Side-chain fit in a minibinder against a Corynebacterium VbhA domain protein

A phenylalanine projects from a helix at the centre of the binding site on the target, an antitoxin VbhA domain-containing protein from Corynebacterium. Leucines and alanines lie nearby, and the site extends to a C-terminal loop carrying another phenylalanine. The binder is a helical miniprotein of 76 residues. All structures and binding effects described here are computed, and none has been measured.

Target sequence: MTMMNPTERINKDQLRQIRNDLASAEIEGQSRAPEDEKILAAYYLGEVSEQESFESLLKAAGVHPPYPSINHDFD

Starting binder sequence: SLKEIEKKLKIKKSLEKLKKYLKPILSQPPSPAAEAALNMITRMLRKAIAKILGKSVSEISHEELKKLIKEIVKNN

In silico complex, binder last:
Amino acid sequence: MTMMNPTERINKDQLRQIRNDLASAEIEGQSRAPEDEKILAAYYLGEVSEQESFESLLKAAGVHPPYPSINHDFD
Amino acid sequence: SLKEIEKKLKIKKSLEKLKKYLKPILSQPPSPAAEAALNMITRMLRKAIAKILGKSVSEISHEELKKLIKEIVKNN
């Protein structure tokens, strides 16, 4: 199955928000990690849950499982 | 009033639960993924605080809450 990357399927405002979130780490002159953008774009498209995107970001940041459950801890 | 005290205690409990999410994120080298994860936690806590206080989410500053979250972990 051939699919466009999630970053190619979101609207312009969503892509800008993703890049602003990643830029708040103030990584000047460094390539953005395209995988981080894909994770957030898939979440914005509704293709992954908030929990799944959270776990993917933690994995990308080097955090090892088990991951906390966000659905039960903020009630 | 007793209702105000109850709201403050619920917010305090939410902040204490936050520590278990924050320690793994903030123990990592700075990275876009770690910052994005922190932003997600900040948004979730913002919604919870707004719900507890009976306020609109727009009344809770995202950036001010994020700074508070970082300070809580740093001043552990």

In the starting model, the binder's first helix runs along the target's C-terminal region, from Val63 to Phe74. Its second helix crosses target Phe54 and Leu57 and reaches the segment around target Asp21. Each mutant is built on and compared with the incumbent, meaning the best design so far, which is initially the starting sequence.

The first mutant, A37M, lengthens a second-helix alanine that only grazes target Phe54, Leu57 and Leu58. The mutation is predicted to be damaging. No reliable bound arrangement emerges, so there are no new contacts to interpret. Methionine suits these hydrophobic neighbours chemically, but the gap may be too shallow for it.

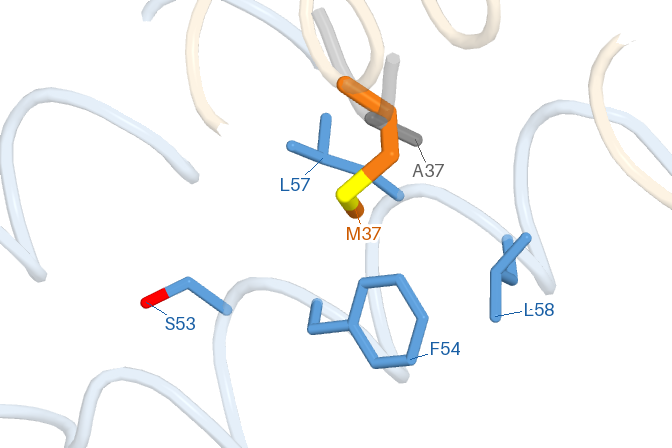
A37M is shown with the old side chain in gray, the new one in orange, and target Ser53, Phe54, Leu57 and Leu58 in blue. These views use one predicted model apiece and draw its polar contacts as dashes; only those that persist from model to model count as bonds in the text.

In the first helix, P24F replaces a proline that rests on target Val63. The predicted effect is damaging, and the binder's placement becomes uncertain. A compact proline ring may fit against this loop where a projecting phenyl group cannot.

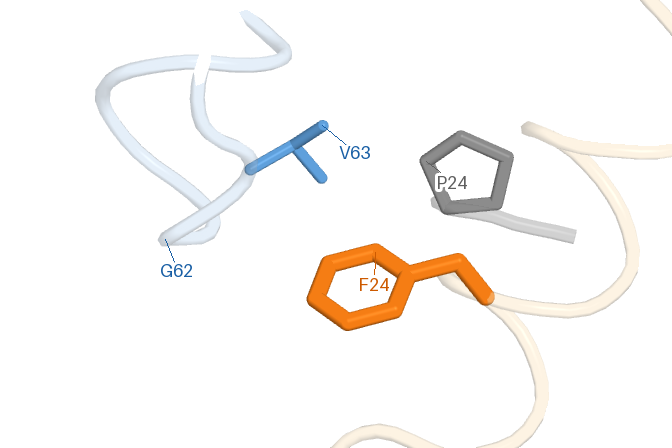
P24F beside target Gly62 and Val63.

Q28I/A36Y changes a loop glutamine lying against target Val63 and a second-helix alanine lying against target Leu57. Together the mutations are predicted to be damaging, with no dependable model of the complex. Crowding by the tyrosine is plausible, although the isoleucine could also contribute.

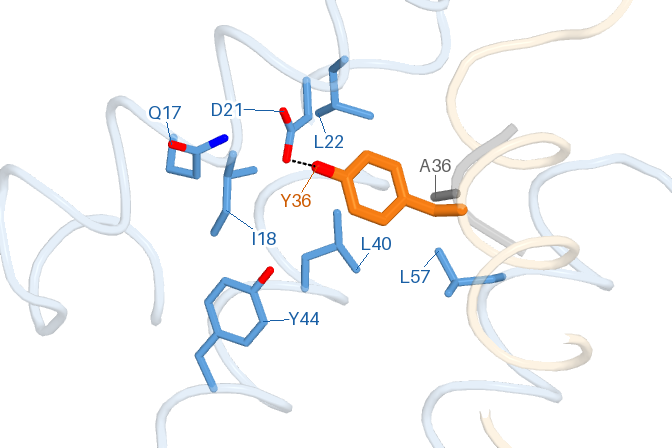
A36Y among target Asp21, Leu22, Leu40, Tyr44 and Leu57.

Binder Asn39 brushes target Asp21 and Ser24, while its neighbour Met40 sits on target Phe54. Changing both, in N39P/M40Y, is predicted to be damaging and leaves the binding mode unresolved. Proline lacks the amide hydrogen needed within a helix, and tyrosine is less adaptable than methionine, so either could be responsible.

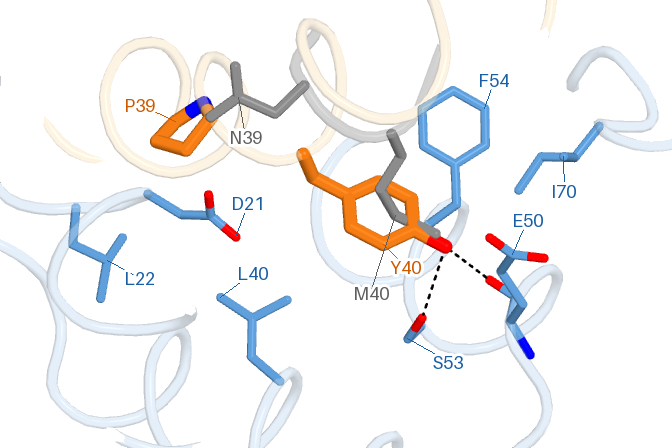
N39P/M40Y near target Asp21, Leu40, Ser53 and Phe54.

K47G removes a second-helix lysine that has no consistent contact with the target. It is predicted to be tolerated, though the mutant cannot be placed with confidence, which limits what the tie means. The lysine probably contributes little to the interface, and the incumbent is retained.

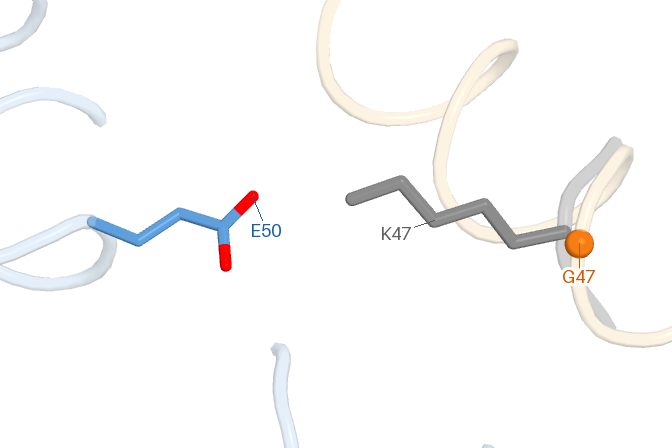
K47G with target Glu50.

With A37I, a branched side chain replaces the alanine just within reach of target Phe54, Leu57 and Leu58. This is predicted to be damaging, and no well-defined complex results. As with methionine, the added volume may hold the two helices apart.

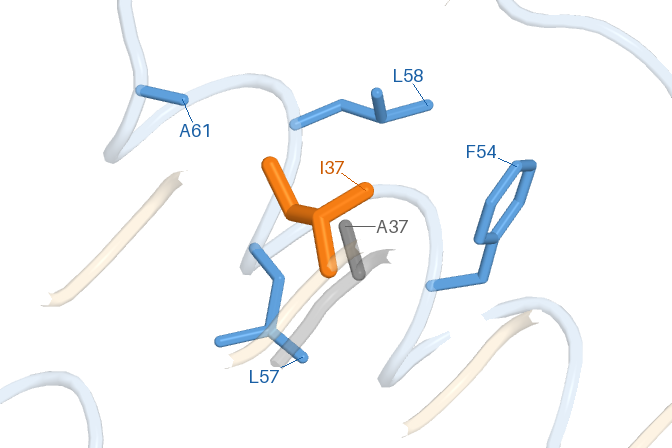
A37I facing target Phe54, Leu57, Leu58 and Ala61.

N39Y/R43K alters the asparagine that skims target Asp21 and Ser24, along with the arginine that forms a salt bridge to that aspartate. The pair is predicted to be damaging, and its contacts cannot be assigned reliably. Lysine keeps the charge but not arginine's hydrogen-bonding geometry, an effect that cannot be separated here from the tyrosine's bulk.

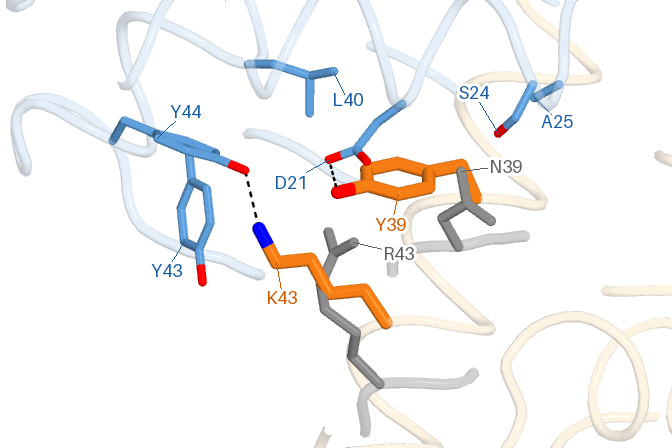
N39Y/R43K near target Asp21, Ser24, Tyr43 and Tyr44.

Y21M/A37Y removes an aromatic ring from the first helix and places one at the alanine bordering target Phe54, Leu57 and Leu58. Binder Tyr21 touches target Phe54, Pro68 and Ile70 and hydrogen-bonds to target Asp73 and the Ser69 backbone. The combination is predicted to be damaging, without a trustworthy bound structure. The earlier results at position 37 make the new tyrosine a suspect, but do not clear the methionine.

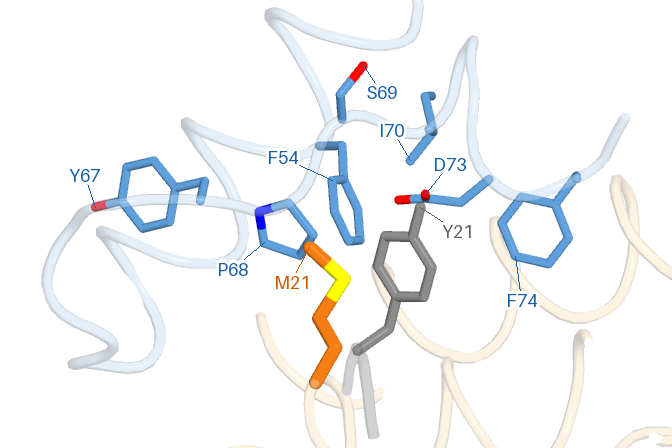
Y21M, laid onto the earlier design's pose, near target Phe54, Pro68, Ile70 and Asp73.

S14L/Y21N changes a first-helix serine with no regular target partner, together with the tyrosine that spans target Phe54 and the loop from Pro68 to Asp73. This mutant is predicted to be advantageous and becomes the incumbent. Leu14 now meets target Phe74, while Asn21 retains contact with target Pro68. Elsewhere, binder Ala36 gains a backbone hydrogen bond to target Asp21, although binder Lys17 and Pro24 lose their packing. Covering the phenylalanine with leucine is a reasonable explanation, but neither mutation is tested alone.

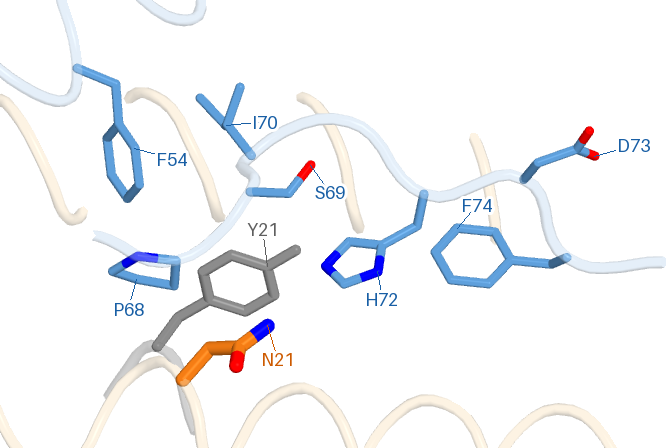
Y21N beside target Phe54, Pro68, Ser69, Ile70 and Asp73.

On this new background, A33Y enlarges a second-helix alanine nestled against target Leu57, Ala60 and Ala61. The mutation is predicted to be severely damaging. The binder no longer takes up a clear position, probably because a surface close enough to touch a methyl group leaves no room for a ring.

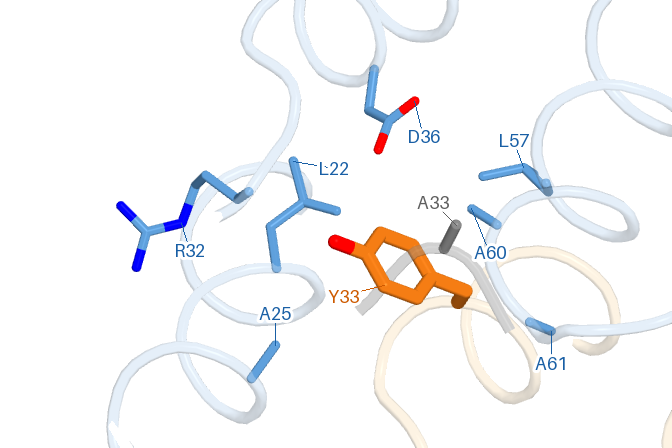
A33Y among target Leu22, Asp36, Leu57, Ala60 and Ala61.

P32I/A33L changes the same alanine and the preceding proline, which leans on target Leu22. Here too the predicted effect is severely damaging, and the docking is uncertain. Leucine may overfill the alanine's space, while removing proline may alter the start of the helix.

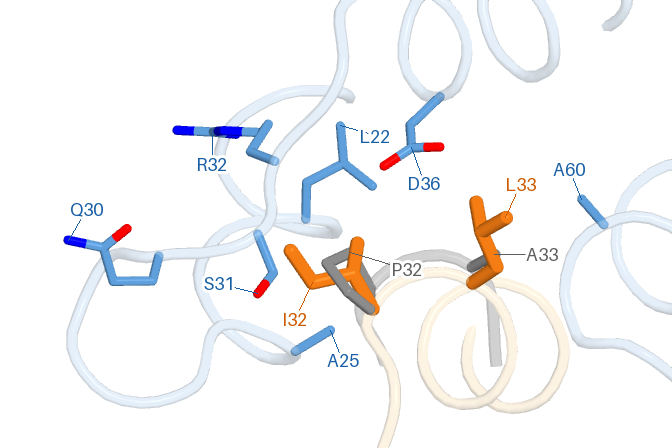
P32I/A33L near target Leu22, Ala25, Asp36 and Ala60.

In A34Y/R43Y, tyrosines replace an alanine at the edge of target Ala61 and the arginine paired with target Asp21. The mutant is predicted to be strongly damaging and yields no credible complex. Tyrosine cannot preserve the salt bridge, which is a likely cost, though bulk at position 34 may matter as well.

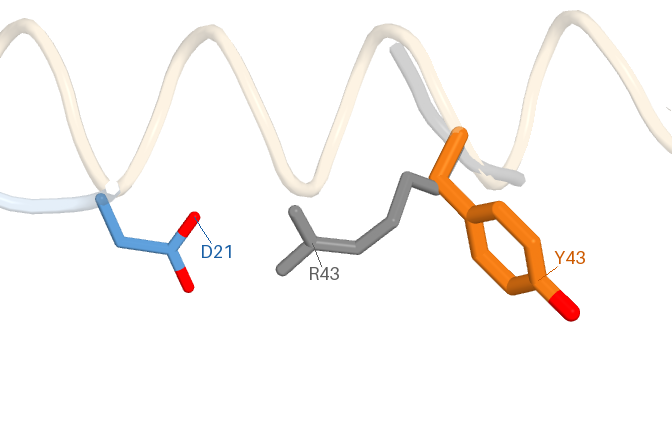
R43Y, laid onto the earlier design's pose, with target Asp21.

A37I is now applied to the S14L/Y21N incumbent, in which the alanine sits directly against target Phe54. It is predicted to be severely damaging, again with no settled binding mode. Every larger residue tried here accompanies a poorer result, suggesting that size matters more than added hydrophobicity.

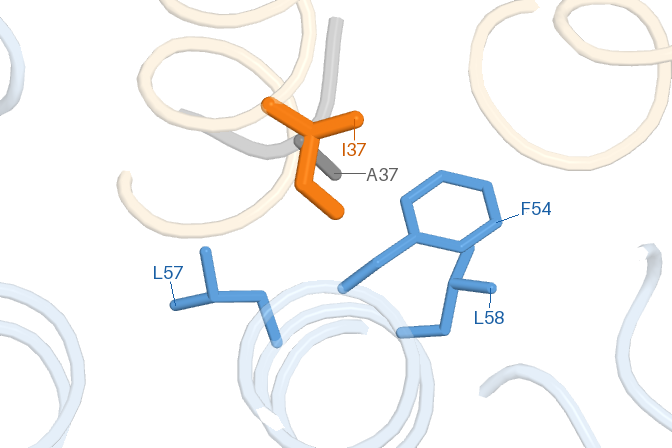
A37I against target Phe54, Leu57 and Leu58.

L18V shortens a first-helix leucine that, in the incumbent, makes only glancing contact with target His72. The mutation is predicted to be strongly advantageous and is carried forward. Val18 lies against target Phe74. Farther away, binder Pro24 regains target Val63, Ala37 reaches target Leu57, and Arg43 adds a hydrogen bond to target Tyr44, while Met40 loses target Ile70. Such scattered changes suggest that the smaller side chain lets the whole binder seat better.

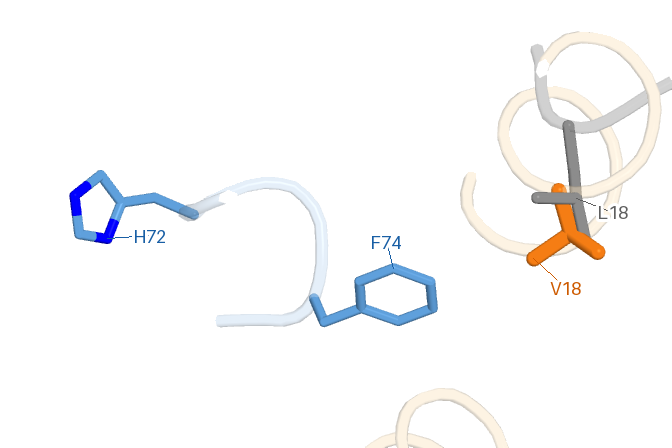
L18V beside target His72 and Phe74.

Farther along that helix, I25V trims an isoleucine in contact with target Phe54 and Leu58. The predicted effect is advantageous, so this mutation also joins the incumbent. Val25 touches target Leu58 and Val63, and binder Asn21 gains packing against target Ile70 and a hydrogen bond to target Asp73. Removing one carbon may allow the helix to settle closer to the target's loop.

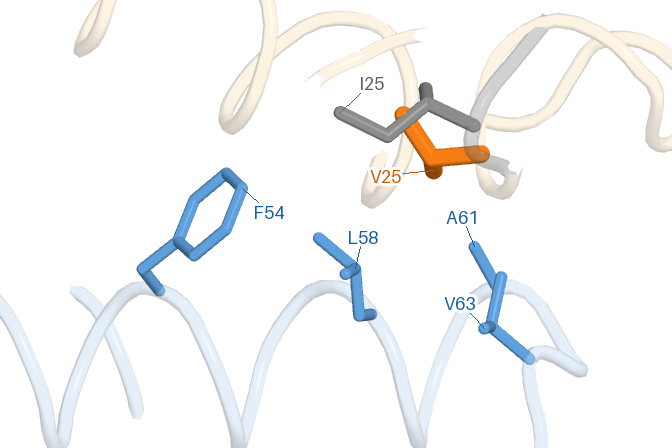
I25V among target Phe54, Leu58, Ala61 and Val63.

E35L replaces a second-helix glutamate that lies against target Ser24. It is predicted to be severely damaging. Leucine scarcely reaches the serine, binder Pro30 parts from target Ile27, and the backbone hydrogen bond between binder Ala36 and target Asp21 disappears. The long, polar glutamate may help keep this target segment in place, although its own modest contact does not explain so large an effect.

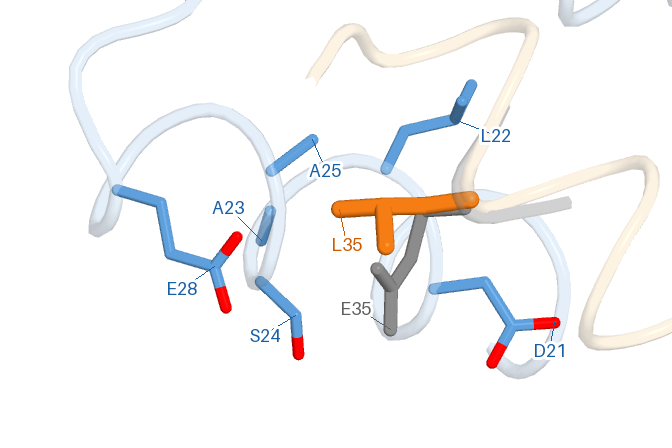
E35L near target Asp21, Ser24, Ala25 and Glu28.

A33S/I41Y modifies the alanine on target Leu57, Ala60 and Ala61 and a second-helix isoleucine on target Phe54 and Ile70. The pair is predicted to be damaging. Ser33 hydrogen-bonds to target Asp36 but leaves Leu57, and Tyr41 keeps the isoleucine's partners while hydrogen-bonding to target His72. Meanwhile, binder Lys17, Val18 and Asn21 lose packing against the target's C-terminal loop. Polar groups must shed water to pair, so the new bonds may not repay the lost packing.

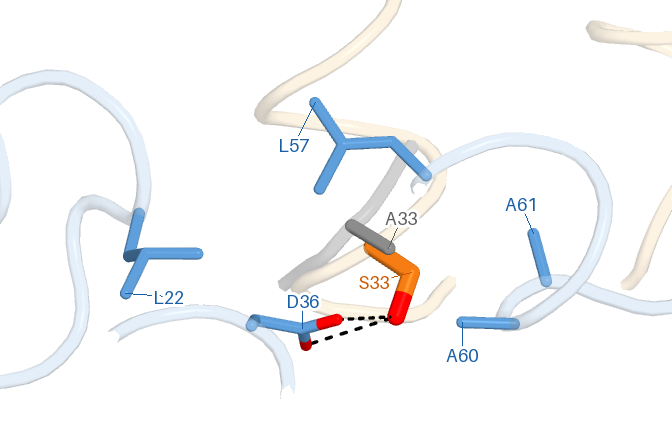
A33S near target Asp36, Leu57, Ala60 and Ala61.

Binder Met44 touches target Glu50, Ile70 and Phe74, and the adjacent Leu45 also meets Phe74. Making both aromatic, in M44F/L45F, is predicted to be strongly damaging. Phe44 contacts target Ile70, Asn71 and Phe74, but Phe45 finds no lasting partner. Binder Asn21 exchanges target Ile70 and Asp73 for the Ser69 backbone, and Val25 loses target Val63. One or both rigid rings may displace a loop that the aliphatic side chains accommodate.

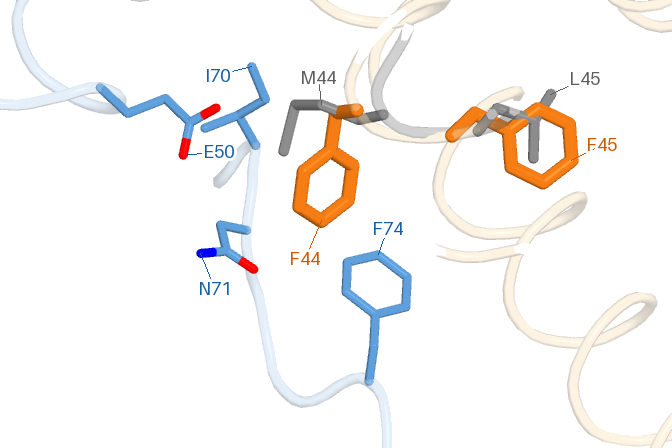
M44F/L45F with target Glu50, Ile70, Asn71 and Phe74.

N21Y restores tyrosine in place of the asparagine that touches target Pro68 and Ile70 and hydrogen-bonds to target Asp73. The reversal is predicted to be tolerated, with essentially no change, and the incumbent stays. Tyr21 keeps those interactions and adds target Phe54 and Phe74. Binder Lys17 gains a salt bridge to target Asp73, while Pro30 loses target Ile27. Since either residue serves, the earlier gain from S14L/Y21N may owe more to the leucine, although the background has since changed.

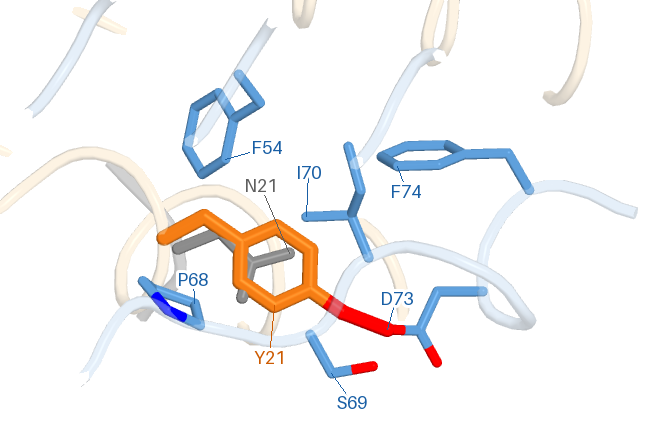
N21Y among target Phe54, Pro68, Ile70, Asp73 and Phe74.

The best design overall is S14L/L18V/Y21N/I25V. Taken together, these mutations are predicted to be strongly advantageous relative to the start, and the interface is modelled with confidence.

Final binder sequence: SLKEIEKKLKIKKLLEKVKKNLKPVLSQPPSPAAEAALNMITRMLRKAIAKILGKSVSEISHEELKKLIKEIVKNN

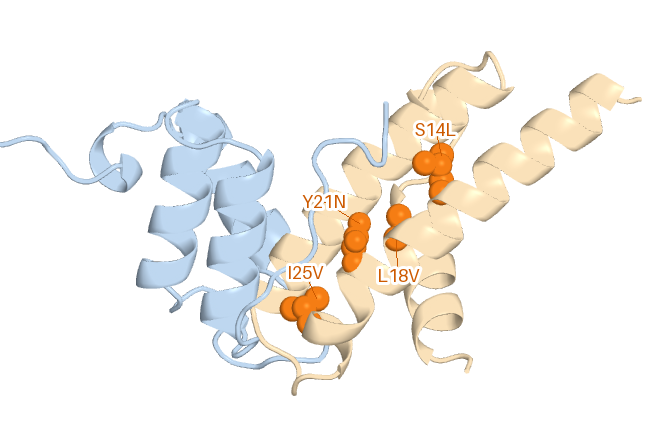
The final complex, with the target in pale blue, the binder in pale orange, and side chains that differ from the start as orange spheres.

The predictions favor a binder whose second helix presents small side chains to the target's hydrophobic helix. Binder Ala33, Ala36 and Ala37 together cover target Phe54, Leu57, Ala60 and Ala61, with the clearest evidence for alanine at positions 33 and 37. Beyond them, binder Met40, Ile41, Met44 and Leu45 provide nonaromatic packing around target Phe54, Ile70 and Phe74. At the polar edge, the models favor Glu35 beside target Ser24 and Arg43 paired with target Asp21. The evidence for the arginine and for those larger hydrophobic residues comes only from double mutants.

On the first helix, the favored pattern is leucine at 14 and valine at 18 against target Phe74, with proline at 24 and valine at 25 against target Val63. Position 21 accepts asparagine or tyrosine, both able to hydrogen-bond to target Asp73. The predictions argue against enlarging the close-set alanines, replacing Pro24 with an aromatic residue, placing proline in the middle of the second helix, making the polar edge hydrophobic, or adding hydrogen bonds at the expense of existing packing.